Target, the copper chaperone PCu(A)C from a Gammaproteobacteria bacterium: MKSFLLSLLLCSWSLLACADPAIQVENAWVREAPPGAQMMAAYMTLKNTGSSDVTLENITSPTFRMVMLHKSVIVDGVARMSHQDSLPIPAGTSVALEPGSYHLMMPAPEQRLHSGDLVEFNLQFADGGTVRVQAIVRKKP

Starting nanobody, numbered sequentially: QVQLVESGGGLVQAEGSLRLSCLVSGDVTELLIIGWYRQAPGKQREFVARIFFDGSLEYADSVRGRFTISKDNSKKTLYLQMGSLQPEDTAVYYCRLKNRGIYWGQGTQVTVSS

The structures and binding effects below, however plausible, are computed and have not been measured.

## Trial 1: Lys98

Threonine goes in place of Lys98, a CDR3 residue that hydrogen-bonds to the target's Asn58 and Val67 backbone. This form is predicted to perform worse than the running best, the starting nanobody. Threonine only grazes Asn58, and binder Arg100 loses its backbone bond there too. The shorter side chain probably cannot reach.

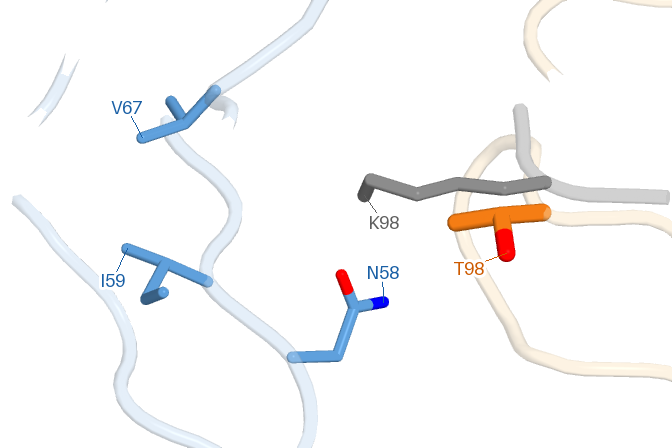
Threonine (orange) in place of Lys98 (gray), with target Asn58, Ile59 and Val67 (blue). Only one of the repeated predictions is pictured each time, with dashes for its possible hydrogen bonds; some don't hold up in repeat predictions, and the text doesn't count them.

## Trial 2: Phe52 and Phe53

In CDR2, leucine goes in place of Phe52, which rests on target His83, and tyrosine in place of Phe53, which lies against target Met39, Met66, Met68 and Pro107. The pair neither helps nor hurts predicted binding and is left out. Leucine still meets His83, while tyrosine trades Met66 for packing and a hydrogen bond with target Arg65. Similar side chains apparently do similar work.

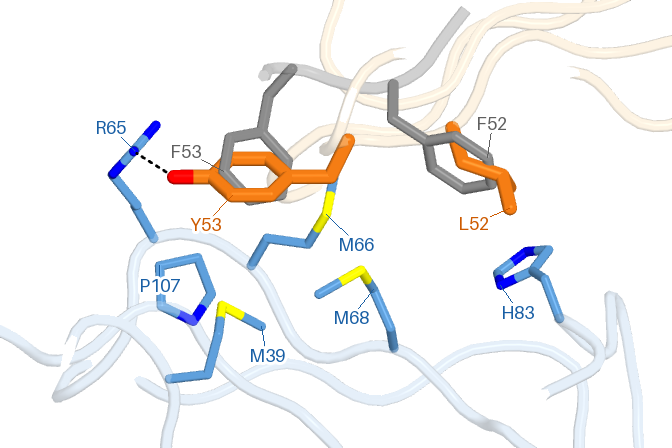
Leucine 52 and tyrosine 53, with target Arg65, Met66, Met68 and His83.

## Trial 3: Arg96 and Arg100

CDR3 gets leucine in place of Arg96 and glutamate in place of Arg100. Arg96 forms a salt bridge with target Asp85, while Arg100 bonds to target Asn58 through its own backbone and to the backbone of target Ser61. Applied to the running best, the mutations strongly disfavor modelled binding. No reliable pose emerges. Losing the salt bridge may contribute, but the two effects cannot be separated here.

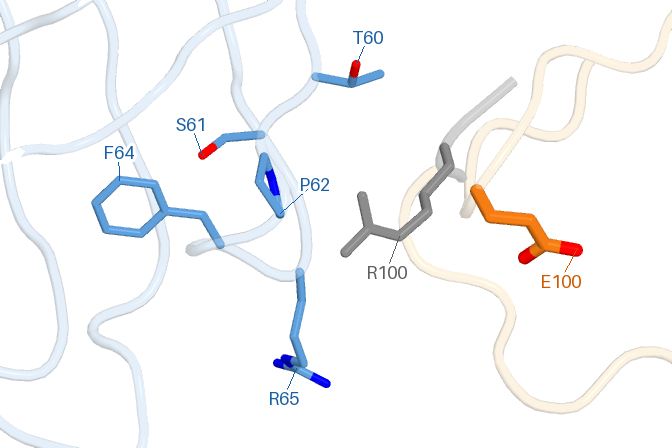
Glutamate in place of Arg100, with target Ser61, Phe64 and Arg65.

## Trial 4: Asp54

Next is phenylalanine in place of Asp54, a CDR2 residue without a lasting target contact. It seems favorable to predicted binding and joins the running best. The ring settles on target Met68, while binder Lys98 gains packing on target Met66 and Arg100 a bond to the target's Phe64 backbone. Methionine's flexible, nonpolar side chain likely suits a ring better than a carboxylate.

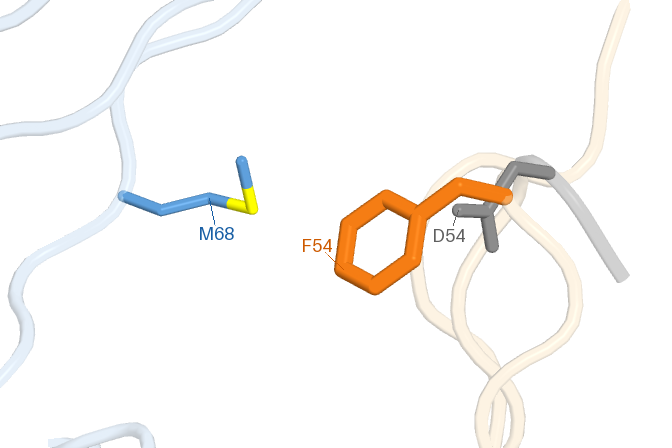
Phenylalanine in place of Asp54, with target Met68.

## Trial 5: Phe52 and Lys98

Serine goes in place of Phe52, now against target Met68 and His83, and glutamine in place of Lys98, which engages target Asn58 and Met66. This form is expected to perform far worse than the running best. Serine holds no steady contact, glutamine only brushes the target, and binder Phe54 leaves Met68. Either mutation could be responsible.

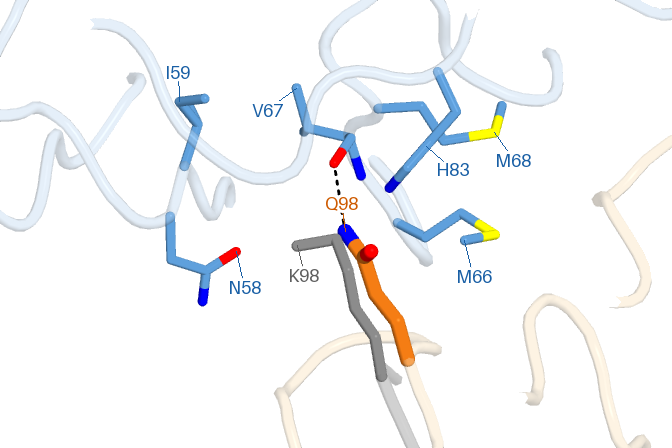
Glutamine in place of Lys98, with target Asn58, Met66 and Val67.

## Trial 6: Leu32 and Phe53

This trial puts aspartate in place of Leu32 in CDR1 and tyrosine in place of Phe53. Both original residues lean on target Arg65 and Met66, and Phe53 also on Pro107. Computed binding is about level, so the running best stays. Tyrosine keeps those partners, and aspartate forms a salt bridge with Arg65, perhaps offsetting the Met66 packing lost at binder positions 32 and 98.

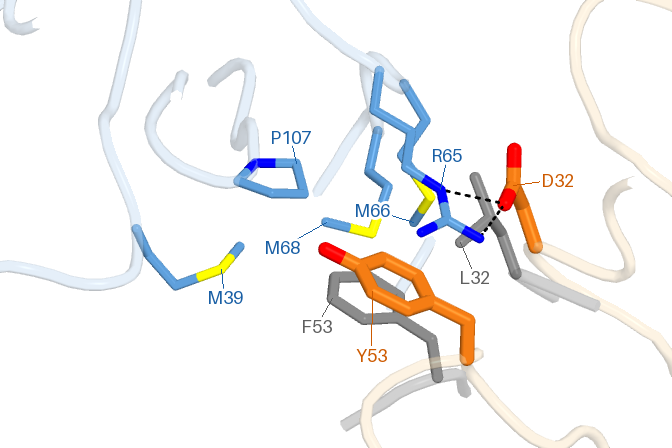
Aspartate 32 and tyrosine 53, with target Arg65, Met66 and Pro107.

## Trial 7: Phe53

Threonine is tried in place of Phe53, the ring against target Arg65, Met66 and Pro107. It strongly disfavors predicted binding, and the complex cannot be modelled with confidence. Since tyrosine is tolerated, this largely nonpolar patch probably needs the broad face of a ring.

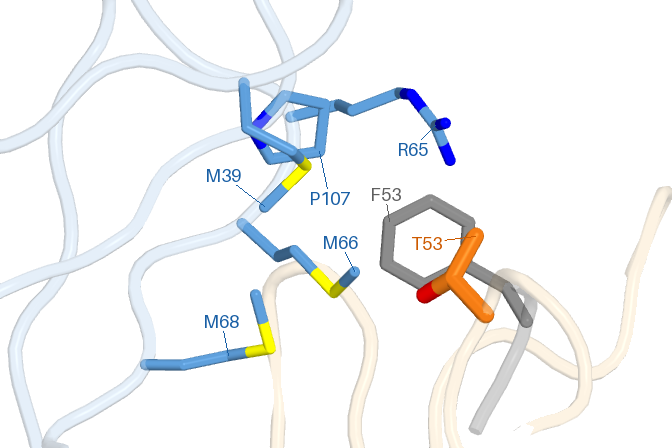
Threonine in place of Phe53, with target Arg65, Met66 and Pro107.

## Trial 8: Thr29

Aspartate goes in place of Thr29, a CDR1 residue with no stable target contact. The mutation seems inconsequential for modelled binding and is not kept. Aspartate finds no partner either, which likely explains this, although binder Leu32 slips off target Arg65.

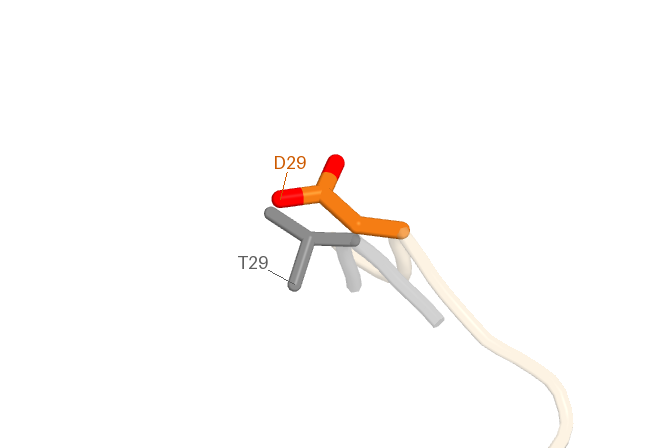
Aspartate in place of Thr29, with no target residue close enough to draw.

## Trial 9: Ile33 and Glu58

The binder gets aspartate in place of Ile33, which sits in CDR1 against target Met66 and Met68, and leucine in place of Glu58, which skims target Ser82 and His83 from CDR2. This form is predicted to perform far worse than the running best, with no dependable pose. Burying a charge against methionines is a plausible cause, though leucine may share the blame.

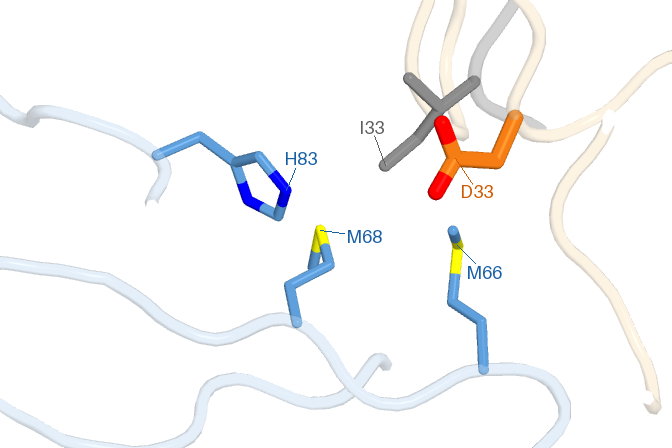
Aspartate in place of Ile33, with target Met66, Met68 and His83.

## Trial 10: Thr29 and Lys98

Asparagine goes in place of Thr29, still without a steady partner, and glutamine in place of Lys98, which bonds to target Asn58 and rests on Met66. The pair badly hurts computed binding. Glutamine preserves both contacts and asparagine makes none, so the contacts do not explain the drop. Lysine's charge may matter, but this trial does not isolate it.

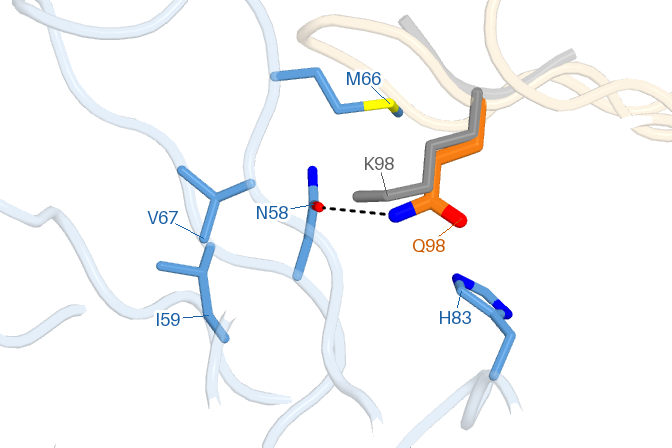
Glutamine in place of Lys98, with target Asn58, Met66 and His83.

## Trial 11: Lys98

The single mutation is isoleucine in place of Lys98, the partner of target Asn58 and Met66. It heavily disfavors predicted binding and leaves the pose uncertain. Isoleucine's side chain cannot hydrogen-bond. Taken with threonine and glutamine, this suggests the site wants both lysine's reach and its charged tip.

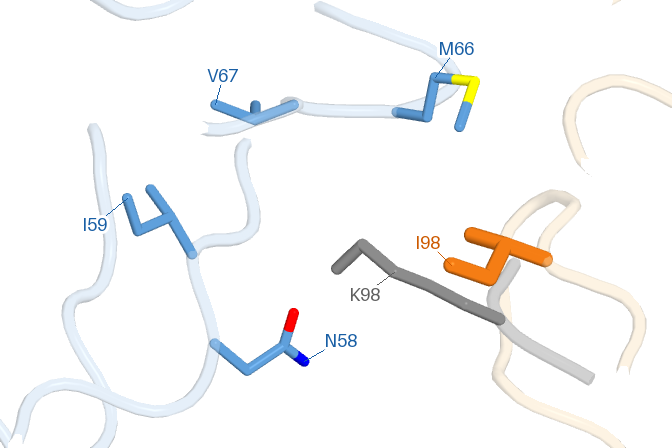
Isoleucine in place of Lys98, with target Asn58, Met66 and Val67.

## Trial 12: Arg100

Glutamate goes in place of Arg100, which bonds to target Asn58 and the backbone of target Ser61 and Phe64. On its own, it seems unfavorable to modelled binding. The bond from the binder's backbone to Asn58 survives, but the other two vanish, and binder Leu32 and Lys98 lose some packing. Arginine likely donates hydrogen bonds to backbone carbonyls, which a carboxylate cannot do.

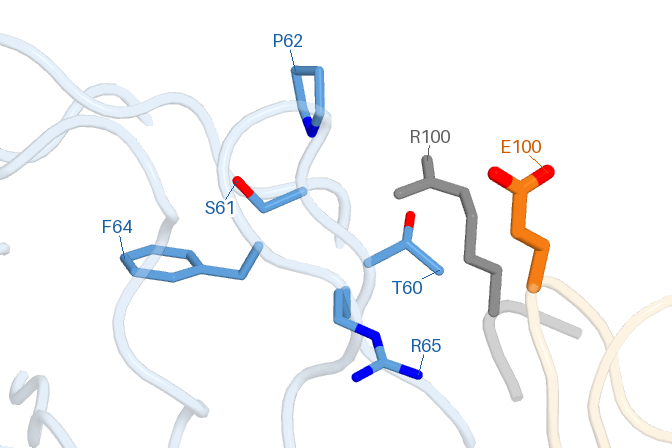
Glutamate in place of Arg100, with target Ser61, Pro62 and Phe64.

## Trial 13: Leu31 and Leu32

CDR1 takes tyrosine in place of Leu31, which has no regular target contact, and phenylalanine in place of Leu32, which lies on target Arg65 and Met66. This form is predicted to perform better than the running best and replaces it. Tyr31 covers target Arg65, Met66 and Pro107, Phe32 only grazes Met66, and binder Ile33 gains target His83. Broader coverage by Tyr31 may be the reason, though neither mutation is tested alone.

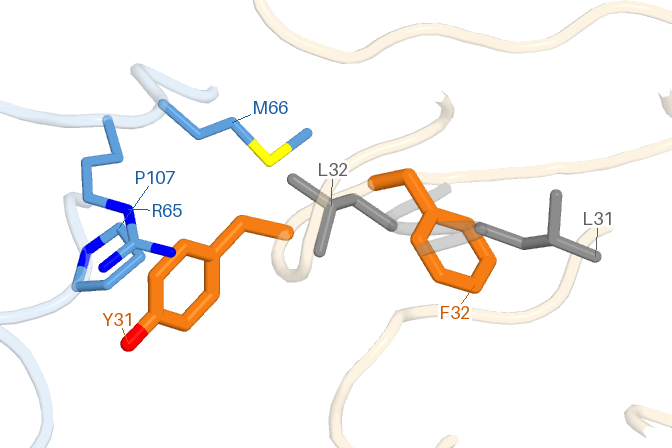
Tyrosine 31 and phenylalanine 32, with target Arg65, Met66 and Pro107 and the old binder overlaid on the new pose.

## Trial 14: Ile33

Tryptophan goes in place of Ile33, which nestles against target Met66, Met68 and His83. It greatly hurts predicted binding, and no trustworthy pose is found. Tryptophan is probably too bulky. Together with the aspartate trial, this points to a snug, nonpolar site.

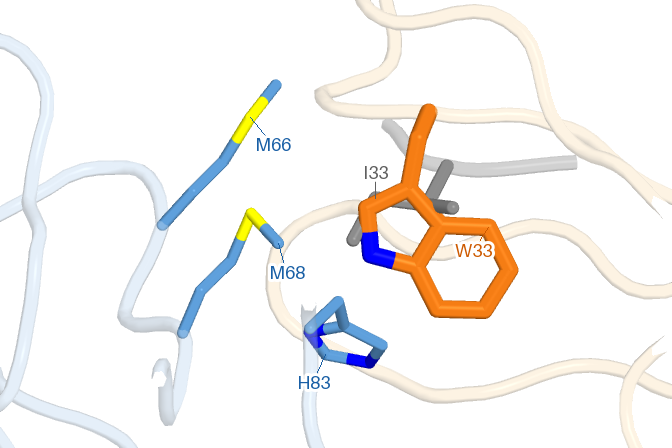
Tryptophan in place of Ile33, with target Met66, Met68 and His83.

## Trial 15: Phe53 and Asn99

Tyrosine goes in place of Phe53, now on target Met66, Met68 and Pro107, and serine in place of Asn99, a CDR3 residue just brushing Met66. The pair favors computed binding, and both enter the running best. The contacts do not show why: tyrosine retains only Met66, serine remains peripheral, and binder Glu30 loses its salt bridge with target Arg65.

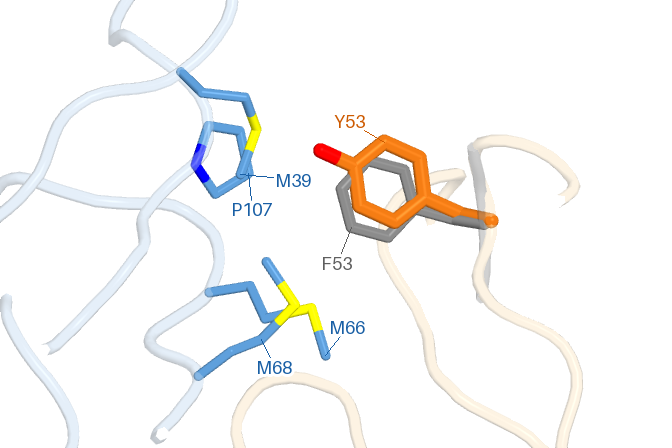
Tyrosine in place of Phe53, with target Met66, Met68 and Pro107.

## Trial 16: Thr29 and Gly101

Aspartate goes in place of Thr29, which has no settled contact, and tyrosine in place of Gly101, which skirts target Asn58 from CDR3. The combination seems favorable to predicted binding and becomes the running best. Asp29 and binder Glu30 both form salt bridges with target Arg65, and Tyr101 and Arg100 pack against target Thr60, although binder Phe54 and Lys98 lose their methionine packing. Aspartate alone was neutral earlier, so the gain may come from tyrosine, from the since-altered CDR1, or from both.

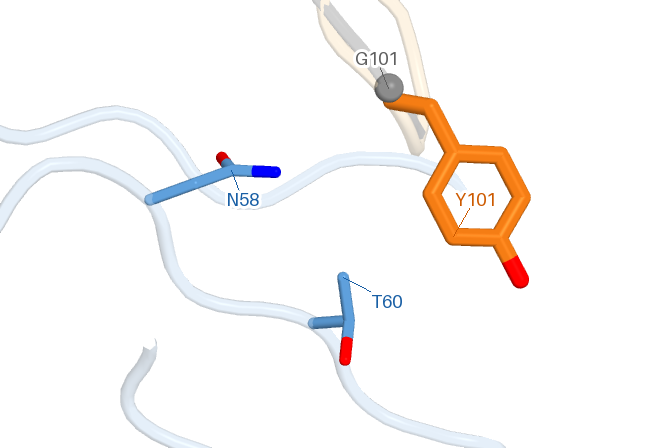
Tyrosine in place of Gly101, with target Asn58 and Thr60.

## Trial 17: Phe52 and Arg100

Leucine goes in place of Phe52, which contacts target Met68 and His83, and aspartate in place of Arg100, which engages target Asn58, Thr60, Ser61 and Phe64. This form is expected to perform far worse than the running best. Leucine keeps only His83, aspartate makes no hydrogen bonds to the target, and binder Tyr101 leaves Thr60. Aspartate is the likelier cause, since glutamate here also hurt and leucine was tolerated in trial 2.

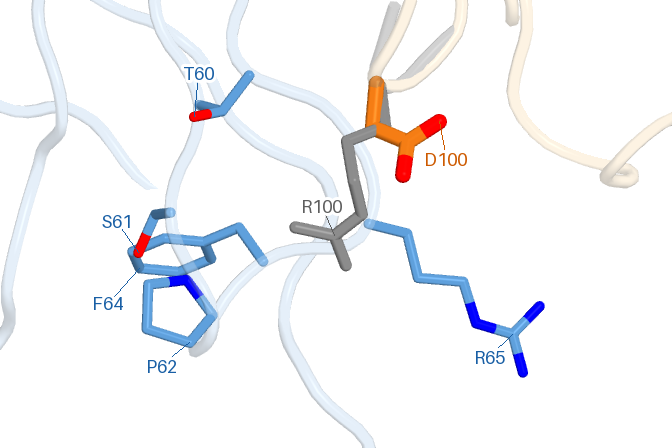
Aspartate in place of Arg100, with target Thr60, Ser61 and Phe64.

## What the target wants

The best design overall comes from trial 16 and is predicted to bind far better than the starting nanobody: QVQLVESGGGLVQAEGSLRLSCLVSGDVDEYFIIGWYRQAPGKQREFVARIFYFGSLEYADSVRGRFTISKDNSKKTLYLQMGSLQPEDTAVYYCRLKSRYIYWGQGTQVTVSS

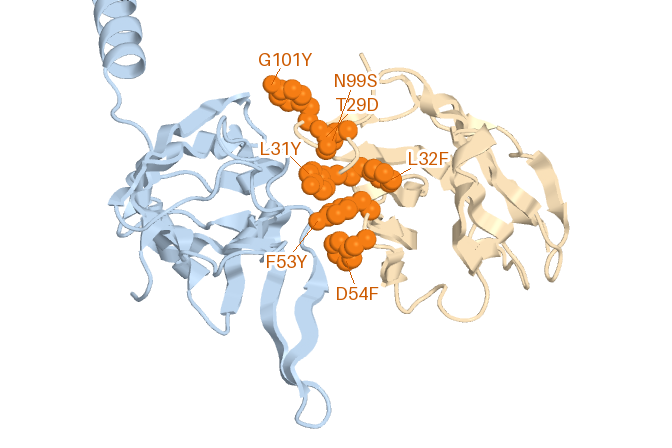
The final complex, with the target pale blue, the binder pale orange and side chains that differ from the start as orange spheres.

The predictions favor nonpolar cover for the target's Met66, Met68, Pro107 and His83, supplied by binder rings at 31, 52 and 53 and the compact Ile33. Phenylalanine at 54 also helps, although its Met68 contact does not persist.

Around that patch, the models favor matched polar partners. Binder Asp29 and Glu30 pair with target Arg65. Binder Arg50 and Arg96 pair with target Asp85, which framework Tyr37 also hydrogen-bonds, though none of these three is mutated alone. In CDR3, the long, positive Lys98 and Arg100 reach target Asn58 and the backbone of Ser61, Phe64 and Val67, while Tyr101 covers target Thr60.

The predictions argue against replacing Lys98, putting an acid at 100, shrinking the ring at 53, or placing a bulky residue, and probably a charged one, at 33.